A nanobody against a Rhodococcus CBS-domain protein

How does a small binder grip a protein surface where greasy side chains sit right beside charged and polar ones? Covering the hydrocarbon releases water, but covering a polar group costs energy unless it finds a new partner. That is the problem posed by our site on the putative signal-transduction protein containing cAMP-binding and CBS domains from Rhodococcus rhodochrous. Structures and binding effects alike are computed, judged from predicted interfaces rather than measured.

Here is the target, possibly just one domain of the protein: MSRACEIMHAKATCIDEHDTLRTAAQKMRQSGIQALPVCDDNGYLRGVITDRDIVINGIAAQLDPATTTVGELTDDRPVCIQADAEVEDALIVMQAHKIRHLPVVDDRRVVGIISEADLAHHLPKHMFLDFMKTMSLRQTLLE

And here is the starting nanobody: QVQLQESGGGLVQPGGSLRLSCAASGTDLEYNVVGWYRQAPGKERELVASILDESNIHYAESVEGRFTISRDNVKNTLYLQMNSLKPEDTAMYYCRDVEKLSWGQGTQVTVSS

Predicted complex (target, then binder):
Amino acid sequence: MSRACEIMHAKATCIDEHDTLRTAAQKMRQSGIQALPVCDDNGYLRGVITDRDIVINGIAAQLDPATTTVGELTDDRPVCIQADAEVEDALIVMQAHKIRHLPVVDDRRVVGIISEADLAHHLPKHMFLDFMKTMSLRQTLLE
Amino acid sequence: QVQLQESGGGLVQPGGSLRLSCAASGTDLEYNVVGWYRQAPGKERELVASILDESNIHYAESVEGRFTISRDNVKNTLYLQMNSLKPEDTAMYYCRDVEKLSWGQGTQVTVSS
Repeated sequence: MSRACEIMHAKATCIDEHDTLRTAAQKMRQSGIQALPVCDDNGYLRGVITDRDIVINGIAAQLDPATTTVGELTDDRPVCIQADAEVEDALIVMQAHKIRHLPVVDDRRVVGIISEADLAHHLPKHMFLDFMKTMSLRQTLLE
Repeated sequence: QVQLQESGGGLVQPGGSLRLSCAASGTDLEYNVVGWYRQAPGKERELVASILDESNIHYAESVEGRFTISRDNVKNTLYLQMNSLKPEDTAMYYCRDVEKLSWGQGTQVTVSS
């Protein structure tokens, strides 16, 4: 049985909500990742910032990436999964919320992140293909 | 503390209907992925249906078209309407808040003639 902590990218570190969009982009570039968990001043998960968020909600909105903070672009409703949850639960949550990056927590502290790449690498092909079909089908229904 | 209480199970003949209810406290079901699972004797627990909102509902292939999941946000209650019941639907049915990993105690559904 696979658990969330067994398939996640465990080296993902939280970015502080007060860090700039530039710092977030630099961390994404350095680590080759497309999303970072965002943490508040207490070190608890605040949300997720993606490269798409920086482009669409930062750059396209004409915000200065050198001064705009990650917290300004981060939704206040974090979606996450516990480290000891089954992988099937993580898939259900990602599909329902339409997210491609799911923070993994132990209690309230970030221990990793699950991406589509992690799913592709660790899941049987049929499970991953069913996941991708579901994500694509919702997009094509135009609802 | 999250508490989930199922009710509505029972004995029913094939082709019959039942409506399961799950009353929640300590969490707002409206904002989380919530669902129904079932476990038949000697089998693994399986997802039956899940809902985040009206645009994000999932059914297992074996129950699609026969079962309907819904939620009453005022009563903070999750429902499963089960129609055209078959003996294969016999199981203990569990309510779950998937995002908080919370389970109810279960309610037995038995379909036999």

Numbering runs sequentially along each chain, not by an antibody scheme. The target offers a helical face carrying D89, I92, V93, A96 and H97, bordered by loop residues including R77, Q82, D84, A85 and K98. Every substitution is in the binder, and each trial is compared with the baseline, the best design so far.

We begin with V34T in CDR1 and S55E in CDR2, where neither original residue makes lasting contact with the target. In this variant, the predicted interaction is strengthened, and both substitutions enter the baseline. The new side chains also stay clear of the target, so contacts do not explain the gain, and we cannot say which change is responsible.

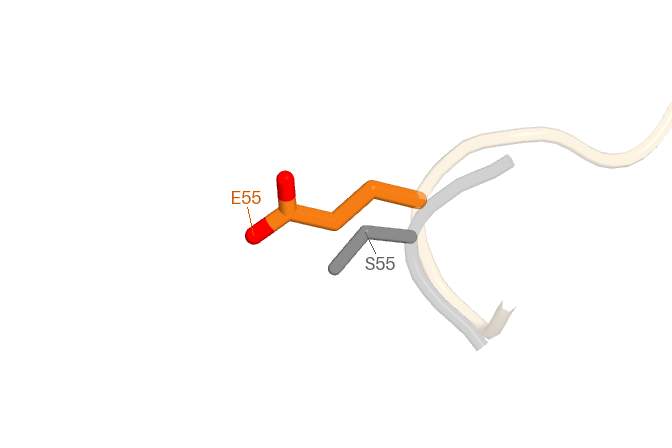
S55E, with no target residue near enough to draw; close-ups show old side chains in gray, new ones in orange and target residues in blue. Each close-up shows one of several predicted models, with close polar atoms joined by dashes; the text counts only contacts that most of the models share.

Trial 2 pairs S50M with N56D in CDR2. S50 grazes the target's I92, and N56 hydrogen-bonds to its K98. The pair is predicted to weaken binding greatly. No reliable bound arrangement emerges, so although an aspartate near a lysine sounds attractive, we cannot see what either new residue does.

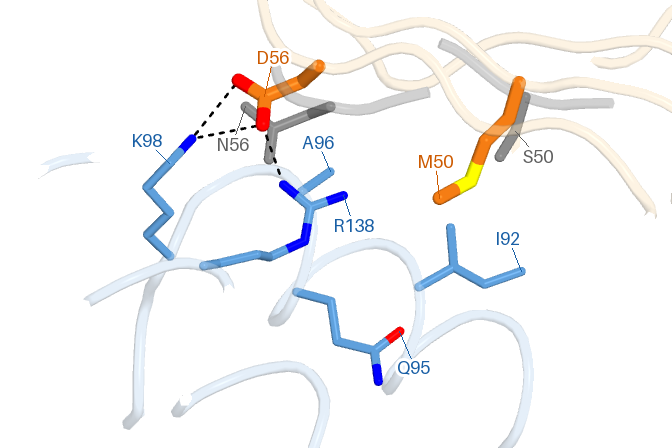
N56D and S50M with the target's I92, Q95, A96, K98 and R138.

Trial 3 is L52F, at a CDR2 leucine that rests against the target's A96 and H97. Once it is introduced, the nanobody is expected to be a weaker binder. Phenylalanine keeps both partners, but binder residues Y31, E99 and L101 lose their packing against the target's R77, V93 and A85, respectively. The rigid ring may fit only by shifting the rest of the binder.

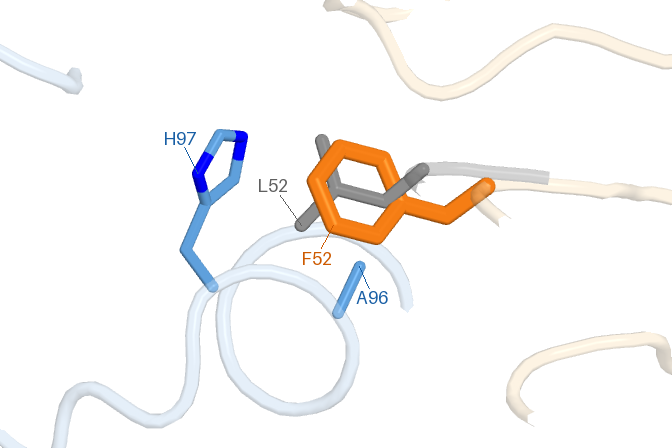
L52F with the target's A96 and H97.

In trial 4 we assess V33L, in CDR1, where valine touches the target's A96. The variant is predicted to bind less strongly than the baseline. Leucine reaches I92 and V93 as well as A96, so touching more of the target is not enough. Perhaps the space suits valine's compact shape.

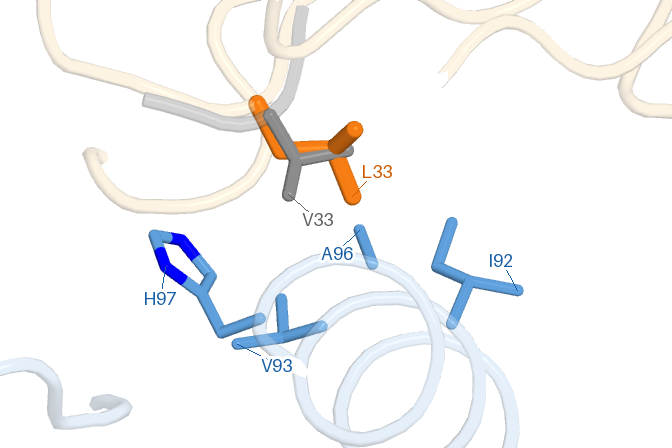
V33L with the target's I92, V93, A96 and H97.

Trial 5 combines D28K and V33I in CDR1. D28 forms a salt bridge with the target's R77, and V33 sits against A96. Computationally, this binder compares very unfavorably with the baseline, and its placement on the target is uncertain. Lysine might repel R77, or isoleucine might crowd the helix; the trial cannot separate them.

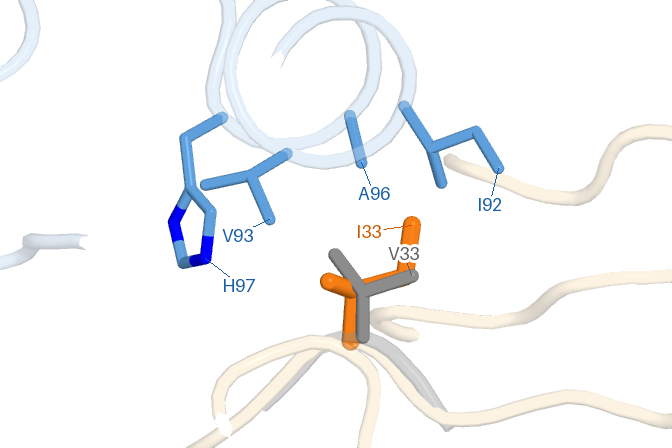
V33I with the target's I92, V93, A96 and H97.

Trial 6 joins V33W to L101I. V33 touches the target's A96, while L101, in CDR3, lies against its Q82 and A85. The modelled interaction is greatly weakened, with no trustworthy docking position. Tryptophan's bulk is a plausible cause, though the change at 101 may contribute.

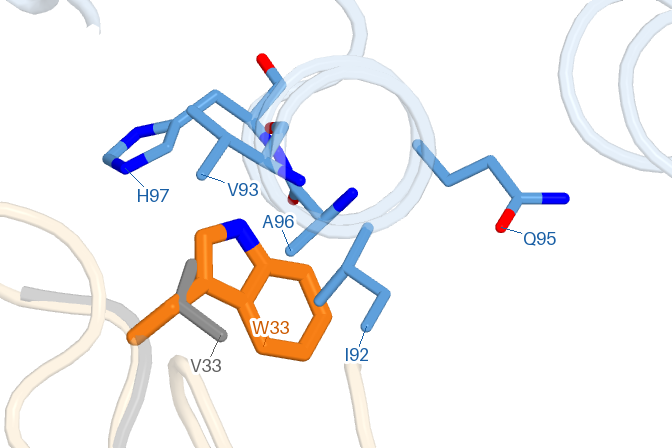
V33W, laid onto the earlier design's pose, with the target's I92, V93, Q95, A96 and H97.

Trial 7 makes N56F and E99K. N56 hydrogen-bonds to the target's K98, and E99, in CDR3, lies against V93 and H97 and hydrogen-bonds to that histidine. Together they sharply weaken predicted binding, leaving no dependable picture of the complex. Neither new side chain can accept a hydrogen bond as the old ones could, so either may be to blame.

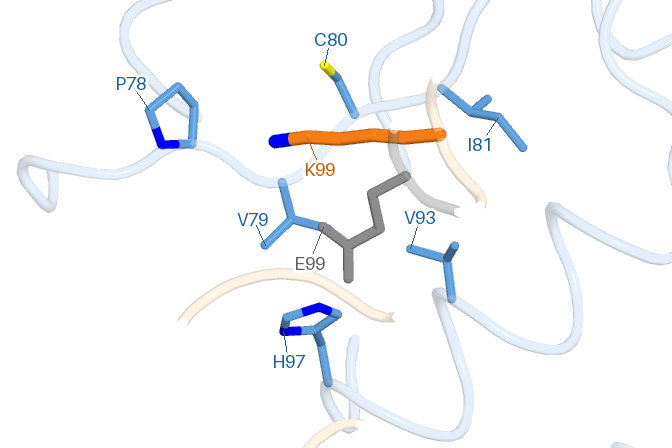
E99K with the target's P78, V79, C80, I81, V93 and H97.

Trial 8 takes D28Y and Y31G in CDR1. Both old residues engage the target's R77, D28 by a salt bridge and Y31 by packing. With these in place, the nanobody is predicted to be neither appreciably tighter nor weaker, and the baseline stays. Y28 finds no stable partner, and G31 only skims R77 and H97. Apparently the hold on R77 is dispensable.

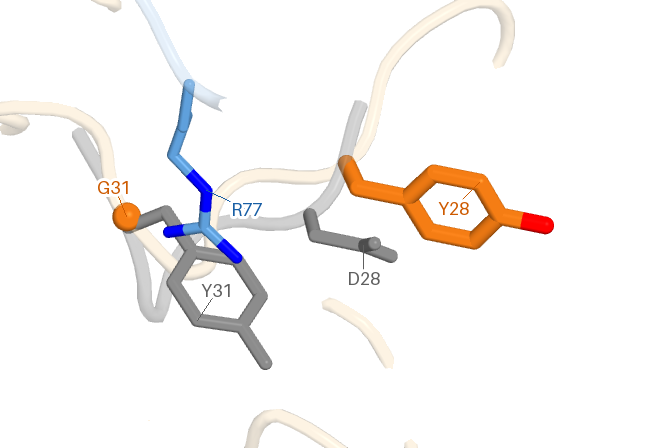
Y31G and D28Y with the target's R77.

Trial 9 assesses V98I and K100L in CDR3. The binder's V98 leans on the target's D89, while K100 has no regular partner. The variant is expected to bind more strongly and becomes the baseline. I98 keeps D89 and reaches I92, which the binder's framework L47 now contacts too, while L100 stays off the target. Isoleucine's extra carbon plausibly fills a hydrophobic gap, but removing the lysine may also matter.

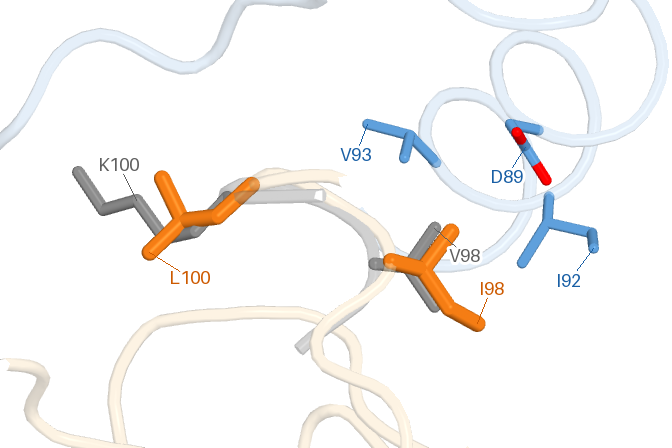
V98I and K100L with the target's D89, I92 and V93.

Trial 10 is L101N alone, replacing the leucine beside the target's Q82 and A85. Computationally, this binder compares favorably with the baseline, and we carry it forward. Asparagine keeps Q82 and hydrogen-bonds to D84. Elsewhere, the binder's N56 regains its bond to the target's K98, and V33 leaves A96. An amide probably suits this polar loop because it offers the carboxylate a donor, which leucine cannot.

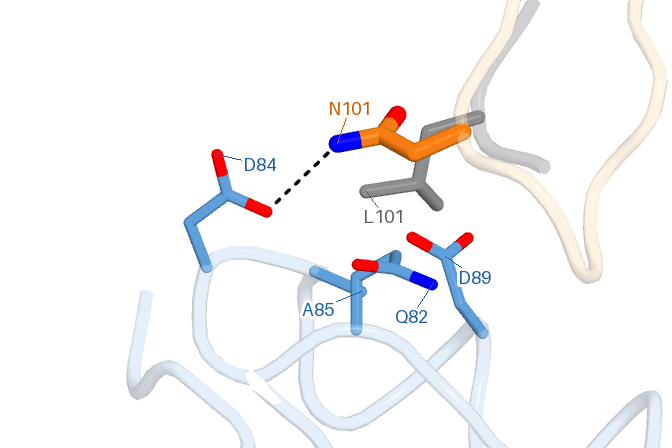
L101N with the target's Q82, D84, A85 and D89.

Trial 11 is L52R, again at the leucine covering the target's A96 and H97. In this variant, the predicted interaction is weakened. Arginine retains both contacts and hydrogen-bonds to the A96 backbone, while the binder's V33 moves from V93 to A96. The added bond may not repay the cost of drawing a charge out of water.

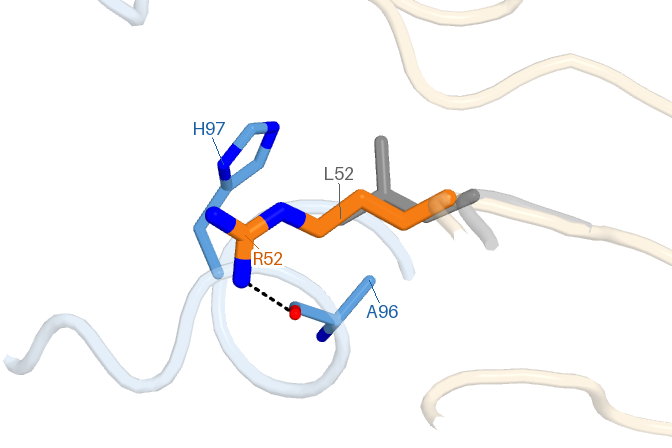
L52R with the target's A96 and H97.

Trial 12 replaces the same leucine, over the target's A96 and H97, with asparagine. L52N is predicted to weaken binding greatly. It bonds to the A96 backbone but gives up the packing against both residues. The binder's V33 again trades V93 for A96, and N56 lets go of K98. A well-fitted nonpolar cover seems worth more here than a hydrogen bond.

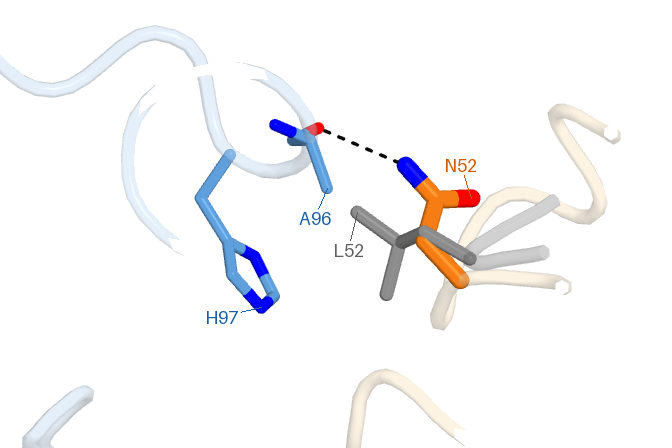
L52N with the target's A96 and H97.

Trial 13 is V33N, at a valine that in this baseline rests on the target's V93. Once it is introduced, the nanobody becomes a much weaker binder in prediction. Asparagine merely brushes I92, V93, A96 and H97. It is close to valine in size, but its amide is probably ill suited to such nonpolar surroundings.

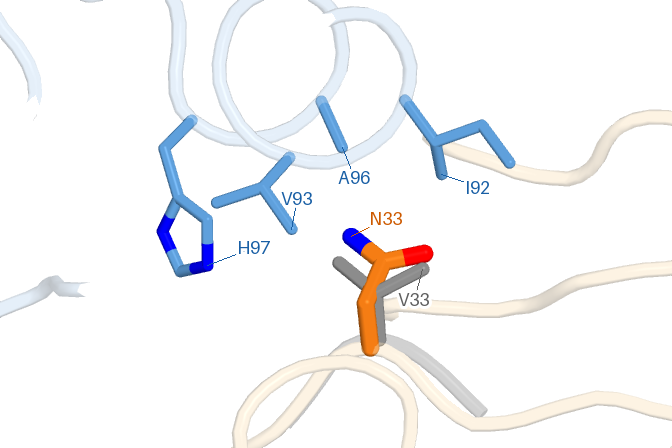
V33N with the target's I92, V93, A96 and H97.

Trial 14 assesses I98M with E99Y. The binder's I98 contacts the target's D89 and I92, and E99 touches V93 and hydrogen-bonds to H97. The variant is predicted to bind far less strongly than the baseline. Methionine keeps only I92, while tyrosine lies against V93 and H97 and preserves the hydrogen bond. The binder's Y37 even gains a bond to D89, and N101 reaches A85. These contacts do not readily explain so large a loss, though the missing negative charge or methionine's flexibility could contribute.

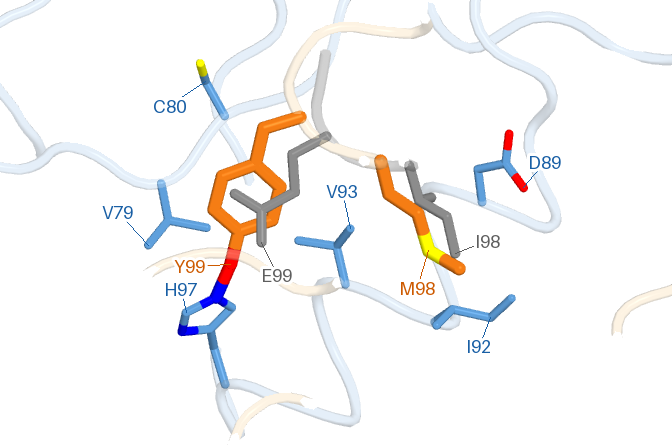
E99Y and I98M with the target's V79, C80, D89, I92, V93 and H97.

Trial 15 brings V33A and S50T. V33 sits against the target's V93, and S50 just reaches I92. Computationally, this binder compares unfavorably with the baseline. Alanine only grazes V93, A96 and H97, threonine gets no firmer hold on I92, and the binder's N101 slips off Q82. Alanine may be too small for the space, although its effect is not isolated.

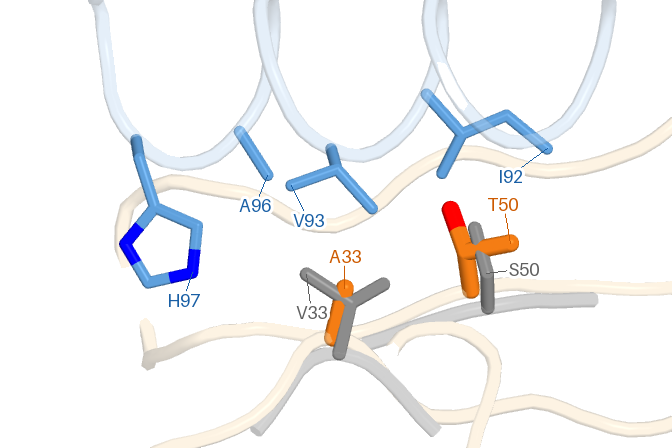
V33A and S50T with the target's I92, V93, A96 and H97.

Trial 16 pairs D28I with N56S. D28 by now has no persistent target contact, while N56 touches the target's A96 and hydrogen-bonds to K98. The predicted interaction is roughly preserved, and we keep the baseline. I28 stays unengaged, and serine remains against A96, bonding to its backbone in place of K98. The binder's V33 picks up A96, while N101 loses Q82. One small, neutral polar residue can apparently stand in for another at 56.

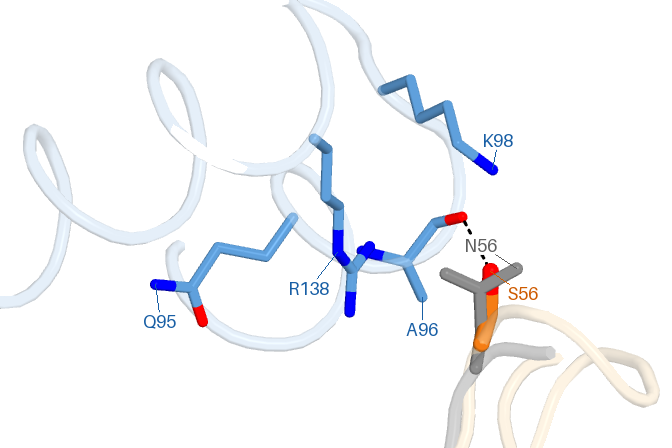
N56S with the target's Q95, A96, K98 and R138.

Trial 17 combines S50M and L52E. S50 lightly touches the target's I92, and L52 covers A96 and H97. The pair greatly weakens predicted binding. Methionine settles against I92 and glutamate keeps leucine's partners, but the binder's V33 loses V93, N101 loses Q82, and N56 exchanges K98 for the A96 backbone. Burying a carboxylate could be costly, yet both variants carrying S50M fare badly, so crowding at 50 is also possible.

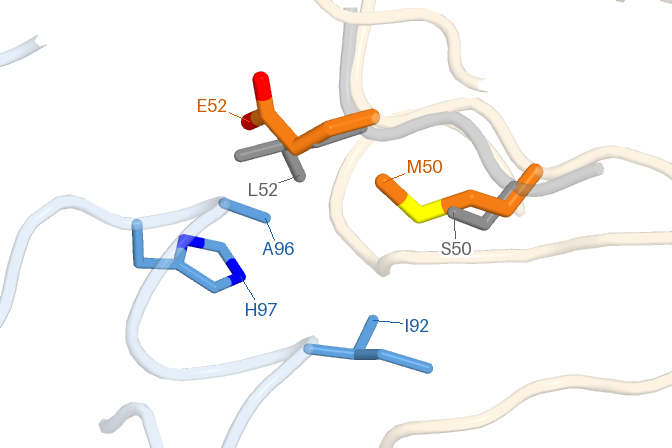
L52E and S50M with the target's I92, A96 and H97.

The best design overall comes from trial 10. It carries V34T, S55E, V98I, K100L and L101N, has a confidently modelled interface, and is predicted to bind far better than the start.

Its sequence is: QVQLQESGGGLVQPGGSLRLSCAASGTDLEYNVTGWYRQAPGKERELVASILDEENIHYAESVEGRFTISRDNVKNTLYLQMNSLKPEDTAMYYCRDIELNSWGQGTQVTVSS

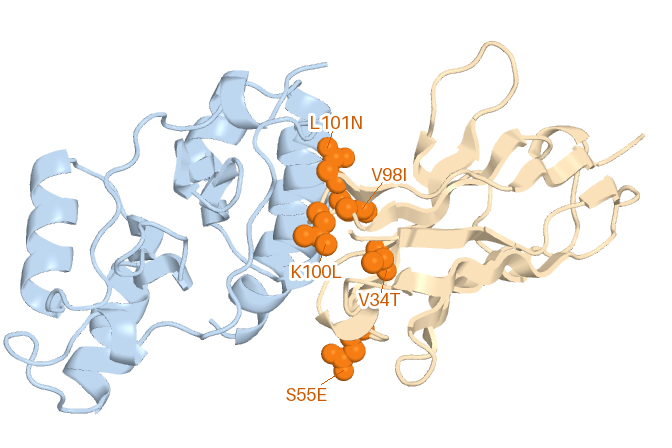
The final complex, with the target pale blue, the binder pale orange and the side chains that differ from the start as orange spheres.

So what does this target want? The predictions favor closely fitted aliphatic side chains over its helix: the binder's V33 against V93, L52 over A96 and H97, and L47 and I98 against I92, though I98 arrives only together with L100. Around them, they favor polar partners, with the binder's N101 bonding to the target's D84, E99 to H97, and a small neutral residue, asparagine or serine, at 56 near A96 and K98. The binder's R96 forms a salt bridge with D89, but is never varied. Binder positions 28 and 31 appear more forgiving.

The predictions argue against larger, smaller or polar replacements at 33, and against aromatic, polar or charged ones at 52. On the weaker evidence of paired substitutions, they also discourage methionine at 50 or 98, aspartate or phenylalanine at 56, and replacing E99. Above all, they favor matching each side chain's shape and polarity to its patch of the target over simply adding contacts.